# Substitutions in a minibinder designed against a sensor histidine kinase

The target was a sensor histidine kinase from *Anaerotignum lactatifermentans*.

Target sequence: MESLLSFARLSPTEIGEAELKASVQMILQLQMPLFHHKQITVEFNCTEPVWVCCTQEGLKKIFINLFTNAMDAMEAVKDRQKKIRISVMLTENFAVVEVEDNGKGMKAEEKERIFNPFYTTKSTGTGLGLYLVYQQLEEVGGSIQVYSEEGQGTLFRVMLPLKKVWGNDNV

Starting minibinder sequence: MKRVEVEVPYGEDDYLVVVLEIDEEEKKAKISAYYAGDDSPTGPLIINDVEFKESPEDFAKRFAKEVLENAGYKPLD

The two are predicted to dock like this:
């Protein structure tokens, strides 16, 4: 008799896939008018194409929300050039994407709550953007971490499972 | 090192600038793209390690067209 617990997580082939370098480049092109309007420099570093277990739409959900959060964190910054840096590196099983801003940063208590649904420090924010990123990553077997200090900016580290031969007959 | 620059208008005094800095030995490039006009802001989009098969000029124009189309502008001929 089949239990409902056997459906707790989708296999890699059911999750879908995308090429991360090209996907982030496309997302950055989509966001470029907004970066320009807010006078934000954006730098993307990814040496090689990399296939991950996340659809292109899933990547858009993740990165548009992270970029929006970074832009909001820099809104009141006046004493320096606003910058977002995106860097990709590989581990054995994950593509590691770091999204760093030089915005206002966060206090320790804020960091503990930013992934909670409905948490917001913004008068116009819904408090759902980072929660949706967390959910999307849980669905694909990835994860997100935050590193931040008040006045120093914020770094989000995203781990995306690599699409290798593990869910495939080939190679 | 080869450098290619294209300018694509999207308004009367406004244009998108795309600069490629090409490492011919590694066959990779750095793109720097920014909007320019009378009161051009700072803050370019920079993408490192870009590869392409077109001529550098054709690639830069295609990149600019894609950026402008995504922003809701129809590039001029």
């Amino acid at each position: 008799m089949e239990s409902l617990l056997s459906f707790a997580r989708l296999s890699p082939t059911e999750i879908g896939e995308a090429e991360l370098k090209a996907s982030v480049q496309m997302i950055l092109q989509l966001q470029m008018p907004l970066f320009h309007h807010k006078q934000i420099t954006v730098e993307f570093n990814c040496t090689e194409p990399v296939w991950v277990c996340c659809t292109q739409e899933g990547l858009k959900k993740i990165f548009i929300n992270l970029f929006t959060n970074a832009m909001d964190a820099m809104e009141a910054v006046k004493d320096r050039q606003k910058k977002i840096r995106i860097s990709v590196m590989l581990t054995e099983n994950f593509a590691v994407v770091e999204v760093e801003d030089n915005g206002k940063g966060m206090k320790a208590e804020e960091k503990e709550r930013i992934f909670n649904p409905f948490y917001t420090t913004k008068s116009t924010g819904t408090g759902l953007g980072l929660y949706l990123v967390y959910q999307q990553l849980e669905e694909v077997g990835g994860s997100i971490q935050v590193y931040s200090e008040e006045g120093q900016g914020t770094l989000f580290r995203v781990m995306l499972p690599l699409k290798k031969v593990w869910g495939n007959d080939n190679v | 090192m080869k450098r290619v620059e294209v300018e694509v208008p999207y308004g009367e005094d406004d244009y998108l600038v795309v600069v490629l800095e090409i490492d011919e030995e590694e066959k990779k490039a750095k793109i720097s793209a920014y909007y320019a006009g009378d009161d051009s802001p700072t803050g370019p989009l920079i993408i490192n390690d870009v590869e392409f098969k077109e001529s550098p000029e054709d690639f830069a124009k295609r990149f600019a067209k894609e950026v402008l189309e995504n922003a809701g502008y129809k590039p001029l001929d």

Every structure and outcome described here was predicted by computation, and none was measured.

(1) The first variant introduced Ala33→Lys + Ile46→Pro into the starting design. Binder Ala33, on strand 3, lay against target Met32, while Ile46, on strand 4, formed backbone hydrogen bonds with target Val42 and Phe44 and touched Glu43. The variant ranked far worse, and the starting design remained the current lead. No reliable binding geometry emerged. Proline lacks the amide hydrogen used in strand pairing, and lysine would put a long, charged side chain beside a nonpolar methionine, so either substitution could have been responsible.

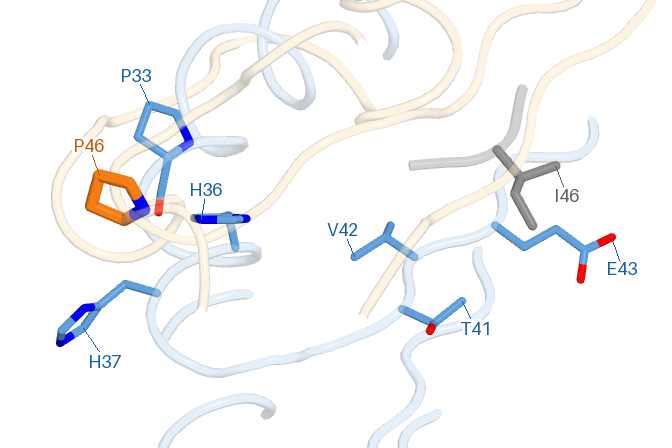
Ile46→Pro is overlaid on the earlier design's pose near target Thr41, Val42 and Glu43, with the old side chain in gray, the new one in orange and target residues in blue. Dashes in these pictures mark polar contacts in a single prediction; the discussion ignores those that don't recur across predictions.

(2) Glu51→Asp shortened a binder loop residue that sat close to another negative charge, target Glu48. The substitution was computed to be strongly unfavorable and was not kept. The binder could no longer be placed on the target with confidence. Aspartate retains the negative charge, so any repulsion may have persisted, but the contacts did not explain so large a loss.

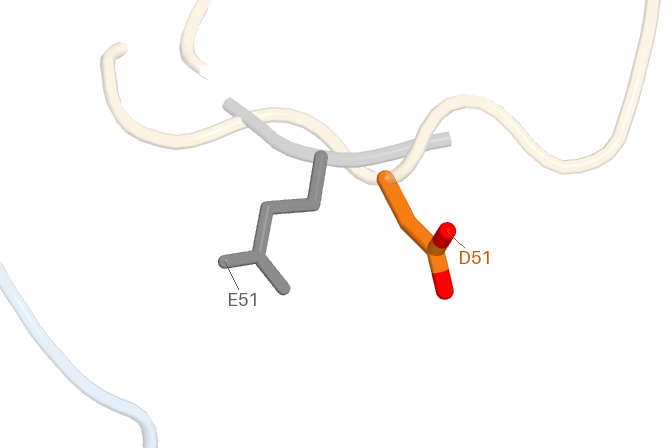
Glu51→Asp is overlaid on the earlier design's pose, with no target residue near enough to be drawn.

(3) Phe63→Met + Ala71→Pro altered binder helix 1, where Phe63 rested on target Gln29 and Ala71 on target Pro33. This pair ranked far below the current lead and was dropped. The modelled complex was too uncertain for new contacts to be assigned. Proline may have distorted the helix, or flexible methionine may have been a poor replacement for a rigid aromatic ring; the two effects were not separated.

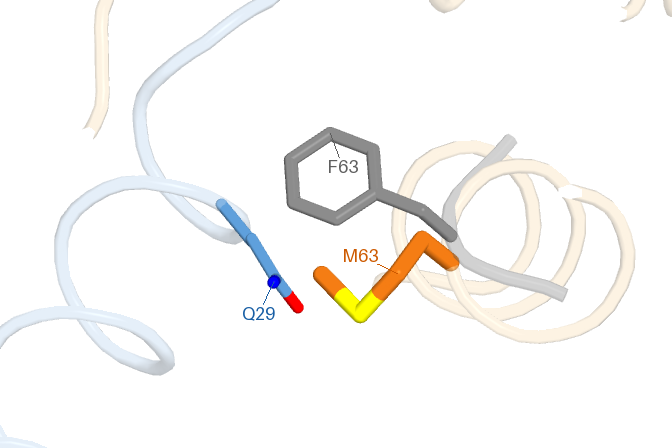
Phe63→Met is shown with target Gln29.

(4) Ile47→Phe enlarged a residue on binder strand 4 that contacted target Gln25 and Phe44. The variant ranked worse, leaving the lead unchanged. The new ring kept both partners and also reached Leu28 and Gln29 on the target helix. Its bulk may have strained the fit between that helix and the paired strands, outweighing the added contact.

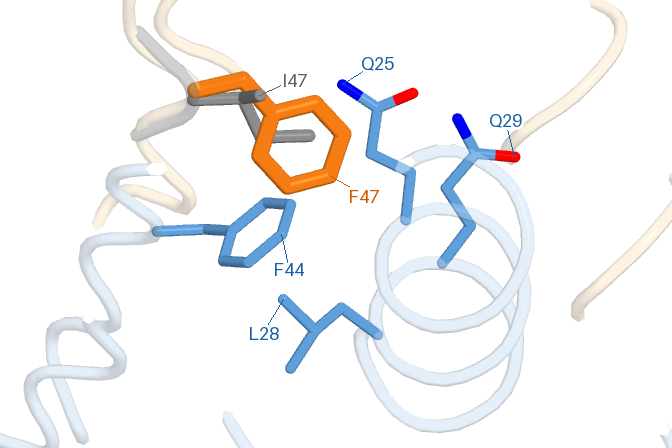
Ile47→Phe is shown among target Gln25, Leu28, Gln29 and Phe44.

(5) Tyr34→Phe + Ile46→Thr changed binder strands 3 and 4. Tyr34 only grazed target Met32, whereas Ile46 paired with the backbone of target Val42 and Phe44 and leaned on Glu43. The combination was computed to be unfavorable and was set aside. Phe34 remained at the margin of the interface, and Thr46 preserved the backbone hydrogen bonds but lost the packing against Glu43. The smaller, more polar threonine plausibly covered the target strand less well, although removal of the tyrosine hydroxyl could also have mattered.

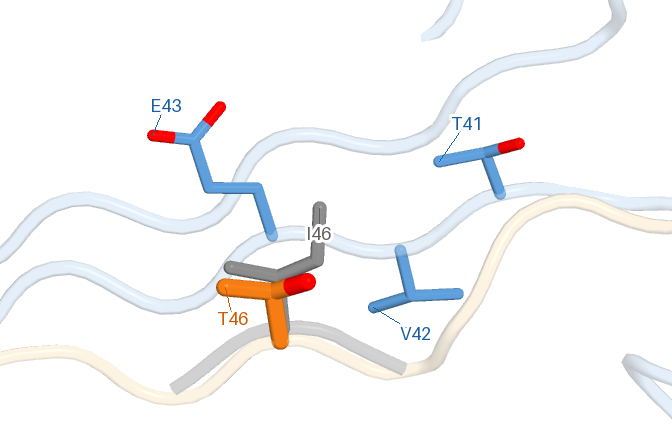
Ile46→Thr is shown beside target Thr41, Val42 and Glu43.

(6) Leu45→Ile reshaped a side chain on binder strand 4 that sat in a hydrophobic patch formed by target Leu28, Met32 and Val42. It ranked far worse than the current lead, so leucine was retained. Ile45 still touched Met32 and now met Phe35, but had lost Leu28 and Val42. Because the two isomers are alike in size and hydrophobicity, the result suggested that this patch was sensitive to side-chain shape.

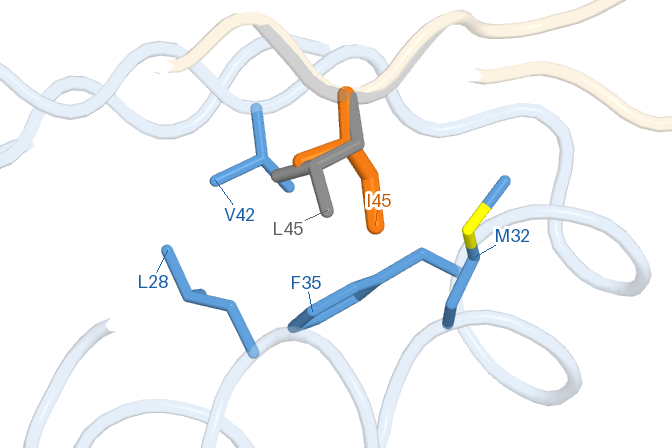
Leu45→Ile is shown with target Leu28, Met32, Phe35 and Val42.

(7) Leu45→Trp + Glu66→Asn replaced the same binder leucine, which contacted target Leu28, Met32 and Val42, together with a helix 1 residue that scarcely reached target Gln29. The result was computed to be highly unfavorable, and neither substitution was kept. The prediction gave no dependable arrangement of the two chains. Tryptophan may have been too large for the patch, though asparagine, a poor helix former, could have added to the loss.

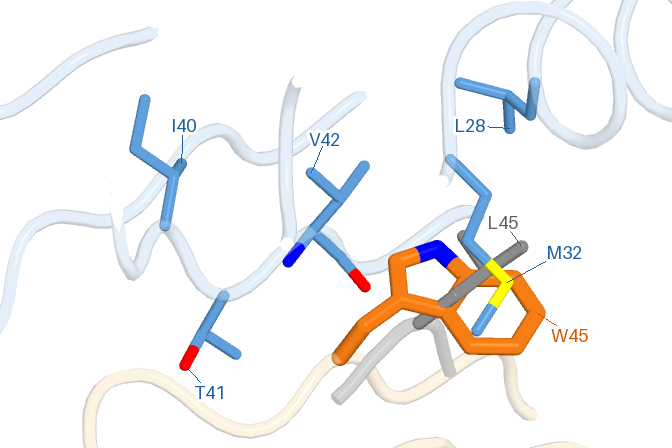
Leu45→Trp is superimposed on the earlier design's pose near target Leu28, Met32, Ile40 and Val42.

(8) Ile46→Trp + Asp49→Gln both fell on binder strand 4. Ile46 paired with target Val42 and Phe44 and lay over Glu43, while Asp49 touched target Thr47 and made a backbone-mediated hydrogen bond with Lys21. The variant ranked far worse and was discarded. Its position on the target was uncertain. Either substitution might have disturbed the strand pairing, and this variant alone could not distinguish them.

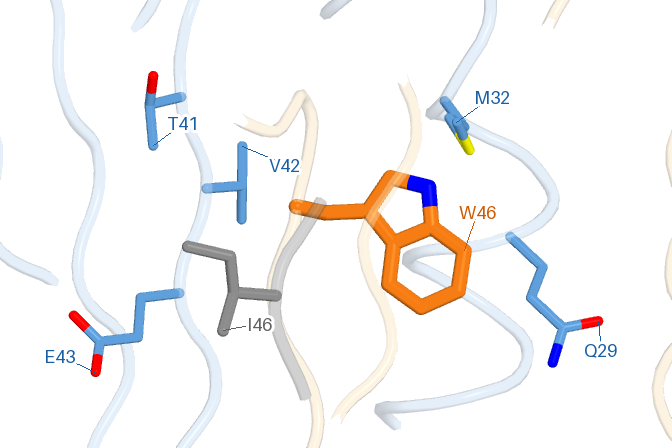
Ile46→Trp is overlaid on the earlier design's pose with target Gln29, Met32, Thr41, Val42 and Glu43.

(9) Ile46→Trp was next made alone, again replacing the binder residue that contacted target Val42, Glu43 and Phe44. It too ranked far worse, and the starting design stayed in the lead. Once more there was no trustworthy pose, so tryptophan was sufficient for a large loss without the change at position 49. Isoleucine favors an extended backbone and offers a compact nonpolar surface, a combination that proline, threonine and tryptophan may each have failed to match.

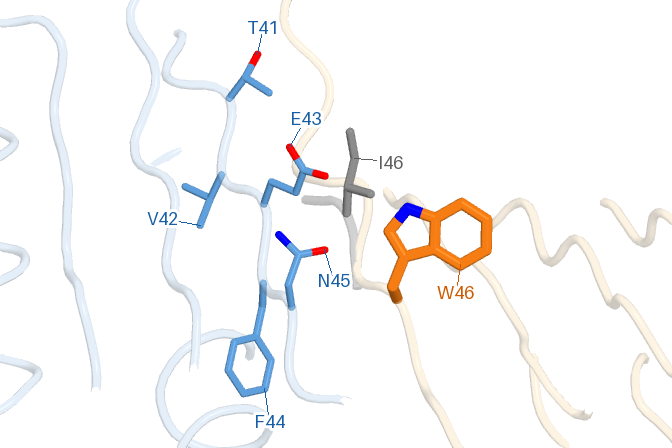
Ile46→Trp is overlaid on the earlier design's pose alongside target Thr41 through Asn45.

(10) Ala33→Val added bulk to binder strand 3 where it touched target Met32. This substitution was computed to be strongly unfavorable and was not carried forward. Val33 still contacted Met32, but binder Phe63 lost its contact with target Gln29. A likely reading was that there was little room over the methionine, and that the larger side chain shifted the binder against the target helix.

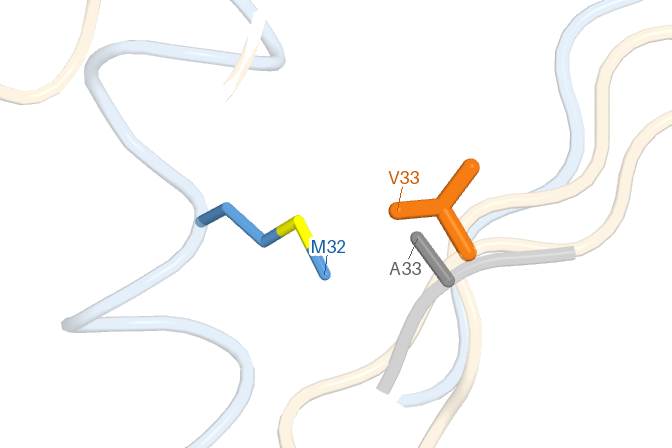
Ala33→Val is shown next to target Met32.

(11) Val67→Ala trimmed a residue on binder helix 1 that lay against target Gln29 and Met32. The variant ranked better and became the current lead. Ala67 retained only the Gln29 contact, but its neighbors on the helix gained others. Binder Phe63 now reached target Gln25, and binder Asn70 left target Leu30 to rest against Gln29 and hydrogen-bond with it. Alanine suits a helix better than valine does, and its small size probably let the two helices settle into a more complementary arrangement.

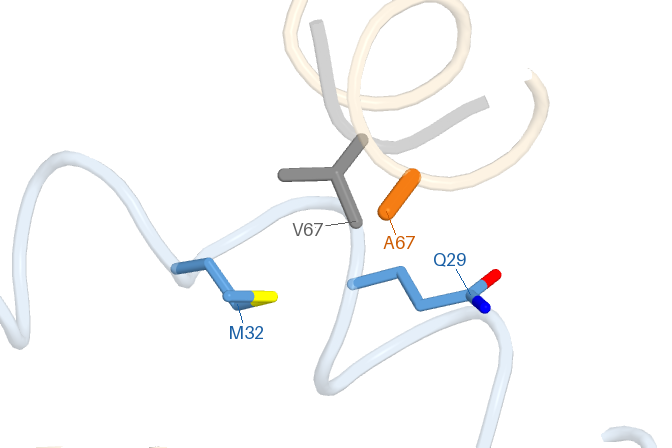
Val67→Ala is shown with target Gln29 and Met32.

(12) Asp49→His + Asn70→Arg was made in the lead carrying Ala67. On binder strand 4, Asp49 contacted target Lys21 and Thr47, and on helix 1, Asn70 was hydrogen-bonded to target Gln29. The ranking was essentially unchanged, and the pair was not adopted. His49 kept the backbone-mediated bond with Lys21 and the Thr47 contact while adding target Cys46. Arg70 kept the bond to Gln29 and extended to target Met26, and binder Pro44 exchanged target Thr41 for His36. Preservation of both hydrogen bonds may explain the tolerance, although opposing effects could also have cancelled.

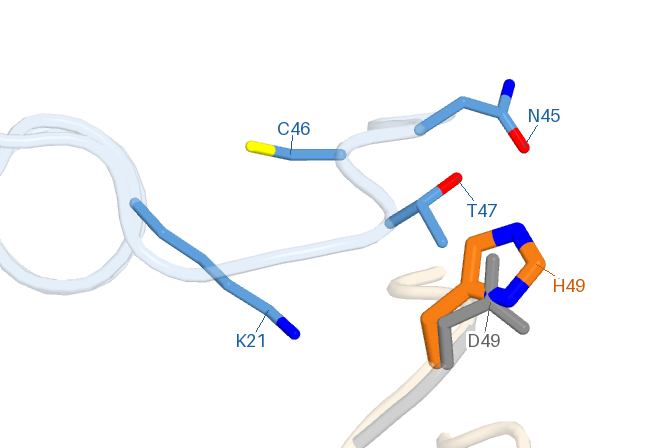
Asp49→His is shown near target Lys21, Asn45, Cys46 and Thr47.

(13) Leu45→Ile was repeated in the Ala67 background, where the binder leucine still contacted target Leu28, Met32 and Val42. Again it ranked far worse, and the lead was retained. Ile45 held on to Leu28 and Met32 this time, but once more touched Phe35 in place of Val42. Binder Leu16 gained contact with target Met32 and binder Phe63 a backbone-mediated hydrogen bond with Gln29, while binder Asn70 moved from Gln29 back to Leu30. The exchange of Val42 for Phe35 was common to both isoleucine variants, making it a plausible source of the penalty.

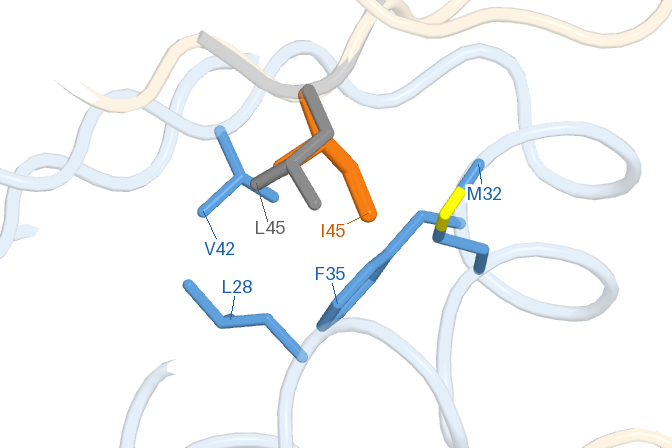
Leu45→Ile is shown among target Leu28, Met32, Phe35 and Val42.

(14) Leu45→Asp + Asp49→Glu changed binder strand 4 at the leucine facing target Leu28, Met32 and Val42 and at the aspartate beside target Lys21 and Thr47. The pair was computed to be highly unfavorable and was dropped. No well-defined complex was predicted. Burying a carboxylate among nonpolar side chains is usually costly, which made Asp45 the likelier cause, but Glu49 was not tested separately.

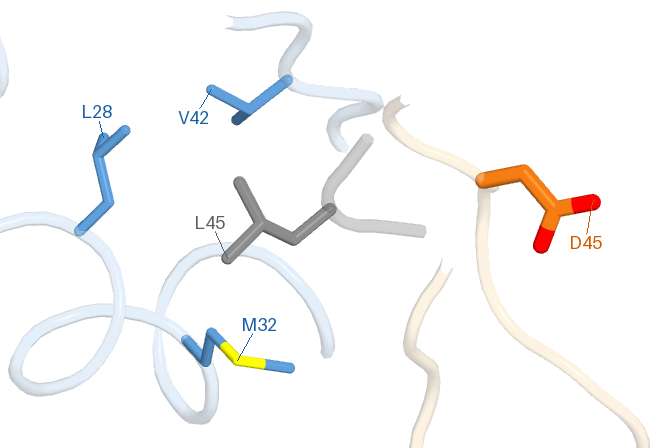
Leu45→Asp is superimposed on the earlier design's pose with target Leu28, Met32 and Val42.

(15) Gly43→Ser + Leu45→Val combined a loop substitution with one on strand 4. Binder Gly43 made only glancing contact with target Gln39, Ile40 and Thr41, and Leu45 occupied the patch of target Leu28, Met32 and Val42. The variant ranked better than the current lead and replaced it. Ser43 settled against Gln39 and Ile40, and Val45 kept the same partners as leucine. Valine branches next to the backbone just as isoleucine does, so branching alone was unlikely to explain the isoleucine results; the smaller valine may simply have fitted without losing Val42. The gain could have come from that fit, from the new serine contacts or from both.

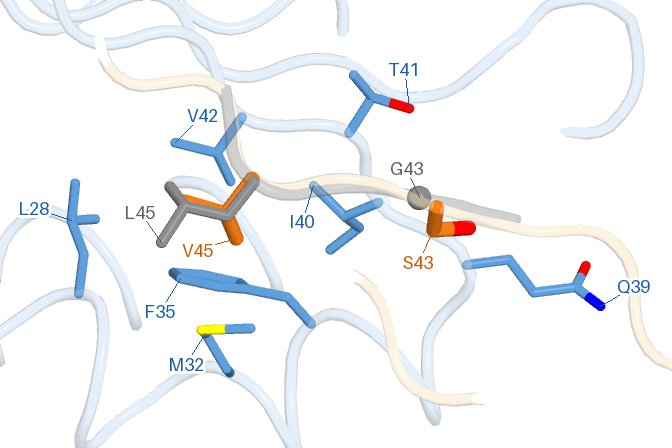
Leu45→Val and Gly43→Ser are shown with target Leu28, Met32, Phe35 and Gln39 through Val42.

The best design overall was variant 15, which carried Gly43→Ser + Leu45→Val + Val67→Ala. It ranked far better than the starting design, and its interface was predicted with confidence.

Final minibinder sequence: MKRVEVEVPYGEDDYLVVVLEIDEEEKKAKISAYYAGDDSPTSPVIINDVEFKESPEDFAKRFAKEALENAGYKPLD

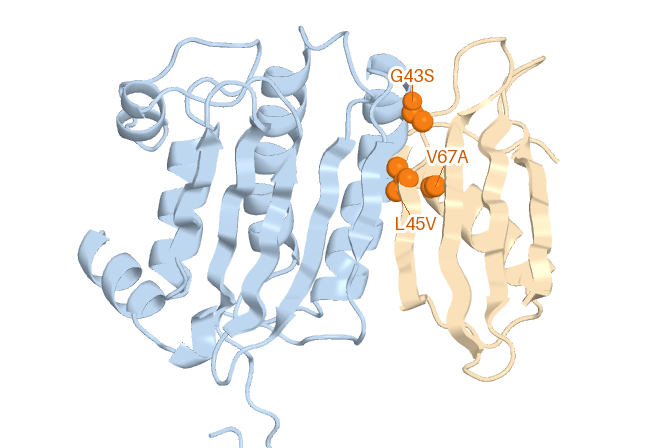
The whole final complex is shown with the target in pale blue, the binder in pale orange and the side chains that differ from the start as orange spheres.

Against this target, the predictions favored a binder that paired with the target strand, using the backbone of Pro44, Ile46 and Asn48 to hydrogen-bond with target Val42 and Phe44. Binder Asn48 also bonded to target Glu43 and Asn45, and binder Lys28 formed a salt bridge with target Glu48, although neither was varied. Isoleucine was preferred at binder positions 46 and 47, where aromatic replacements ranked worse. Position 45 was best served by an aliphatic side chain that reached target Leu28, Met32 and Val42 together: leucine, or valine accompanied by Ser43.

Along the target helix, the predictions favored alanine over valine at binder positions 33 and 67, with binder Tyr35 covering target Met32, Pro33 and His36. Binder Phe63 lay on target Gln25 and Gln29, and a polar side chain at position 70 hydrogen-bonded to Gln29. The binder substitutions most clearly disfavored on their own were Ala33→Val, Leu45→Ile, Ile46→Trp and, for reasons the contacts did not reveal, Glu51→Asp. On the weaker evidence of paired substitutions, the predictions also argued against proline in the pairing strand or helix 1, tryptophan at position 45, and charged side chains facing the nonpolar surface around target Met32.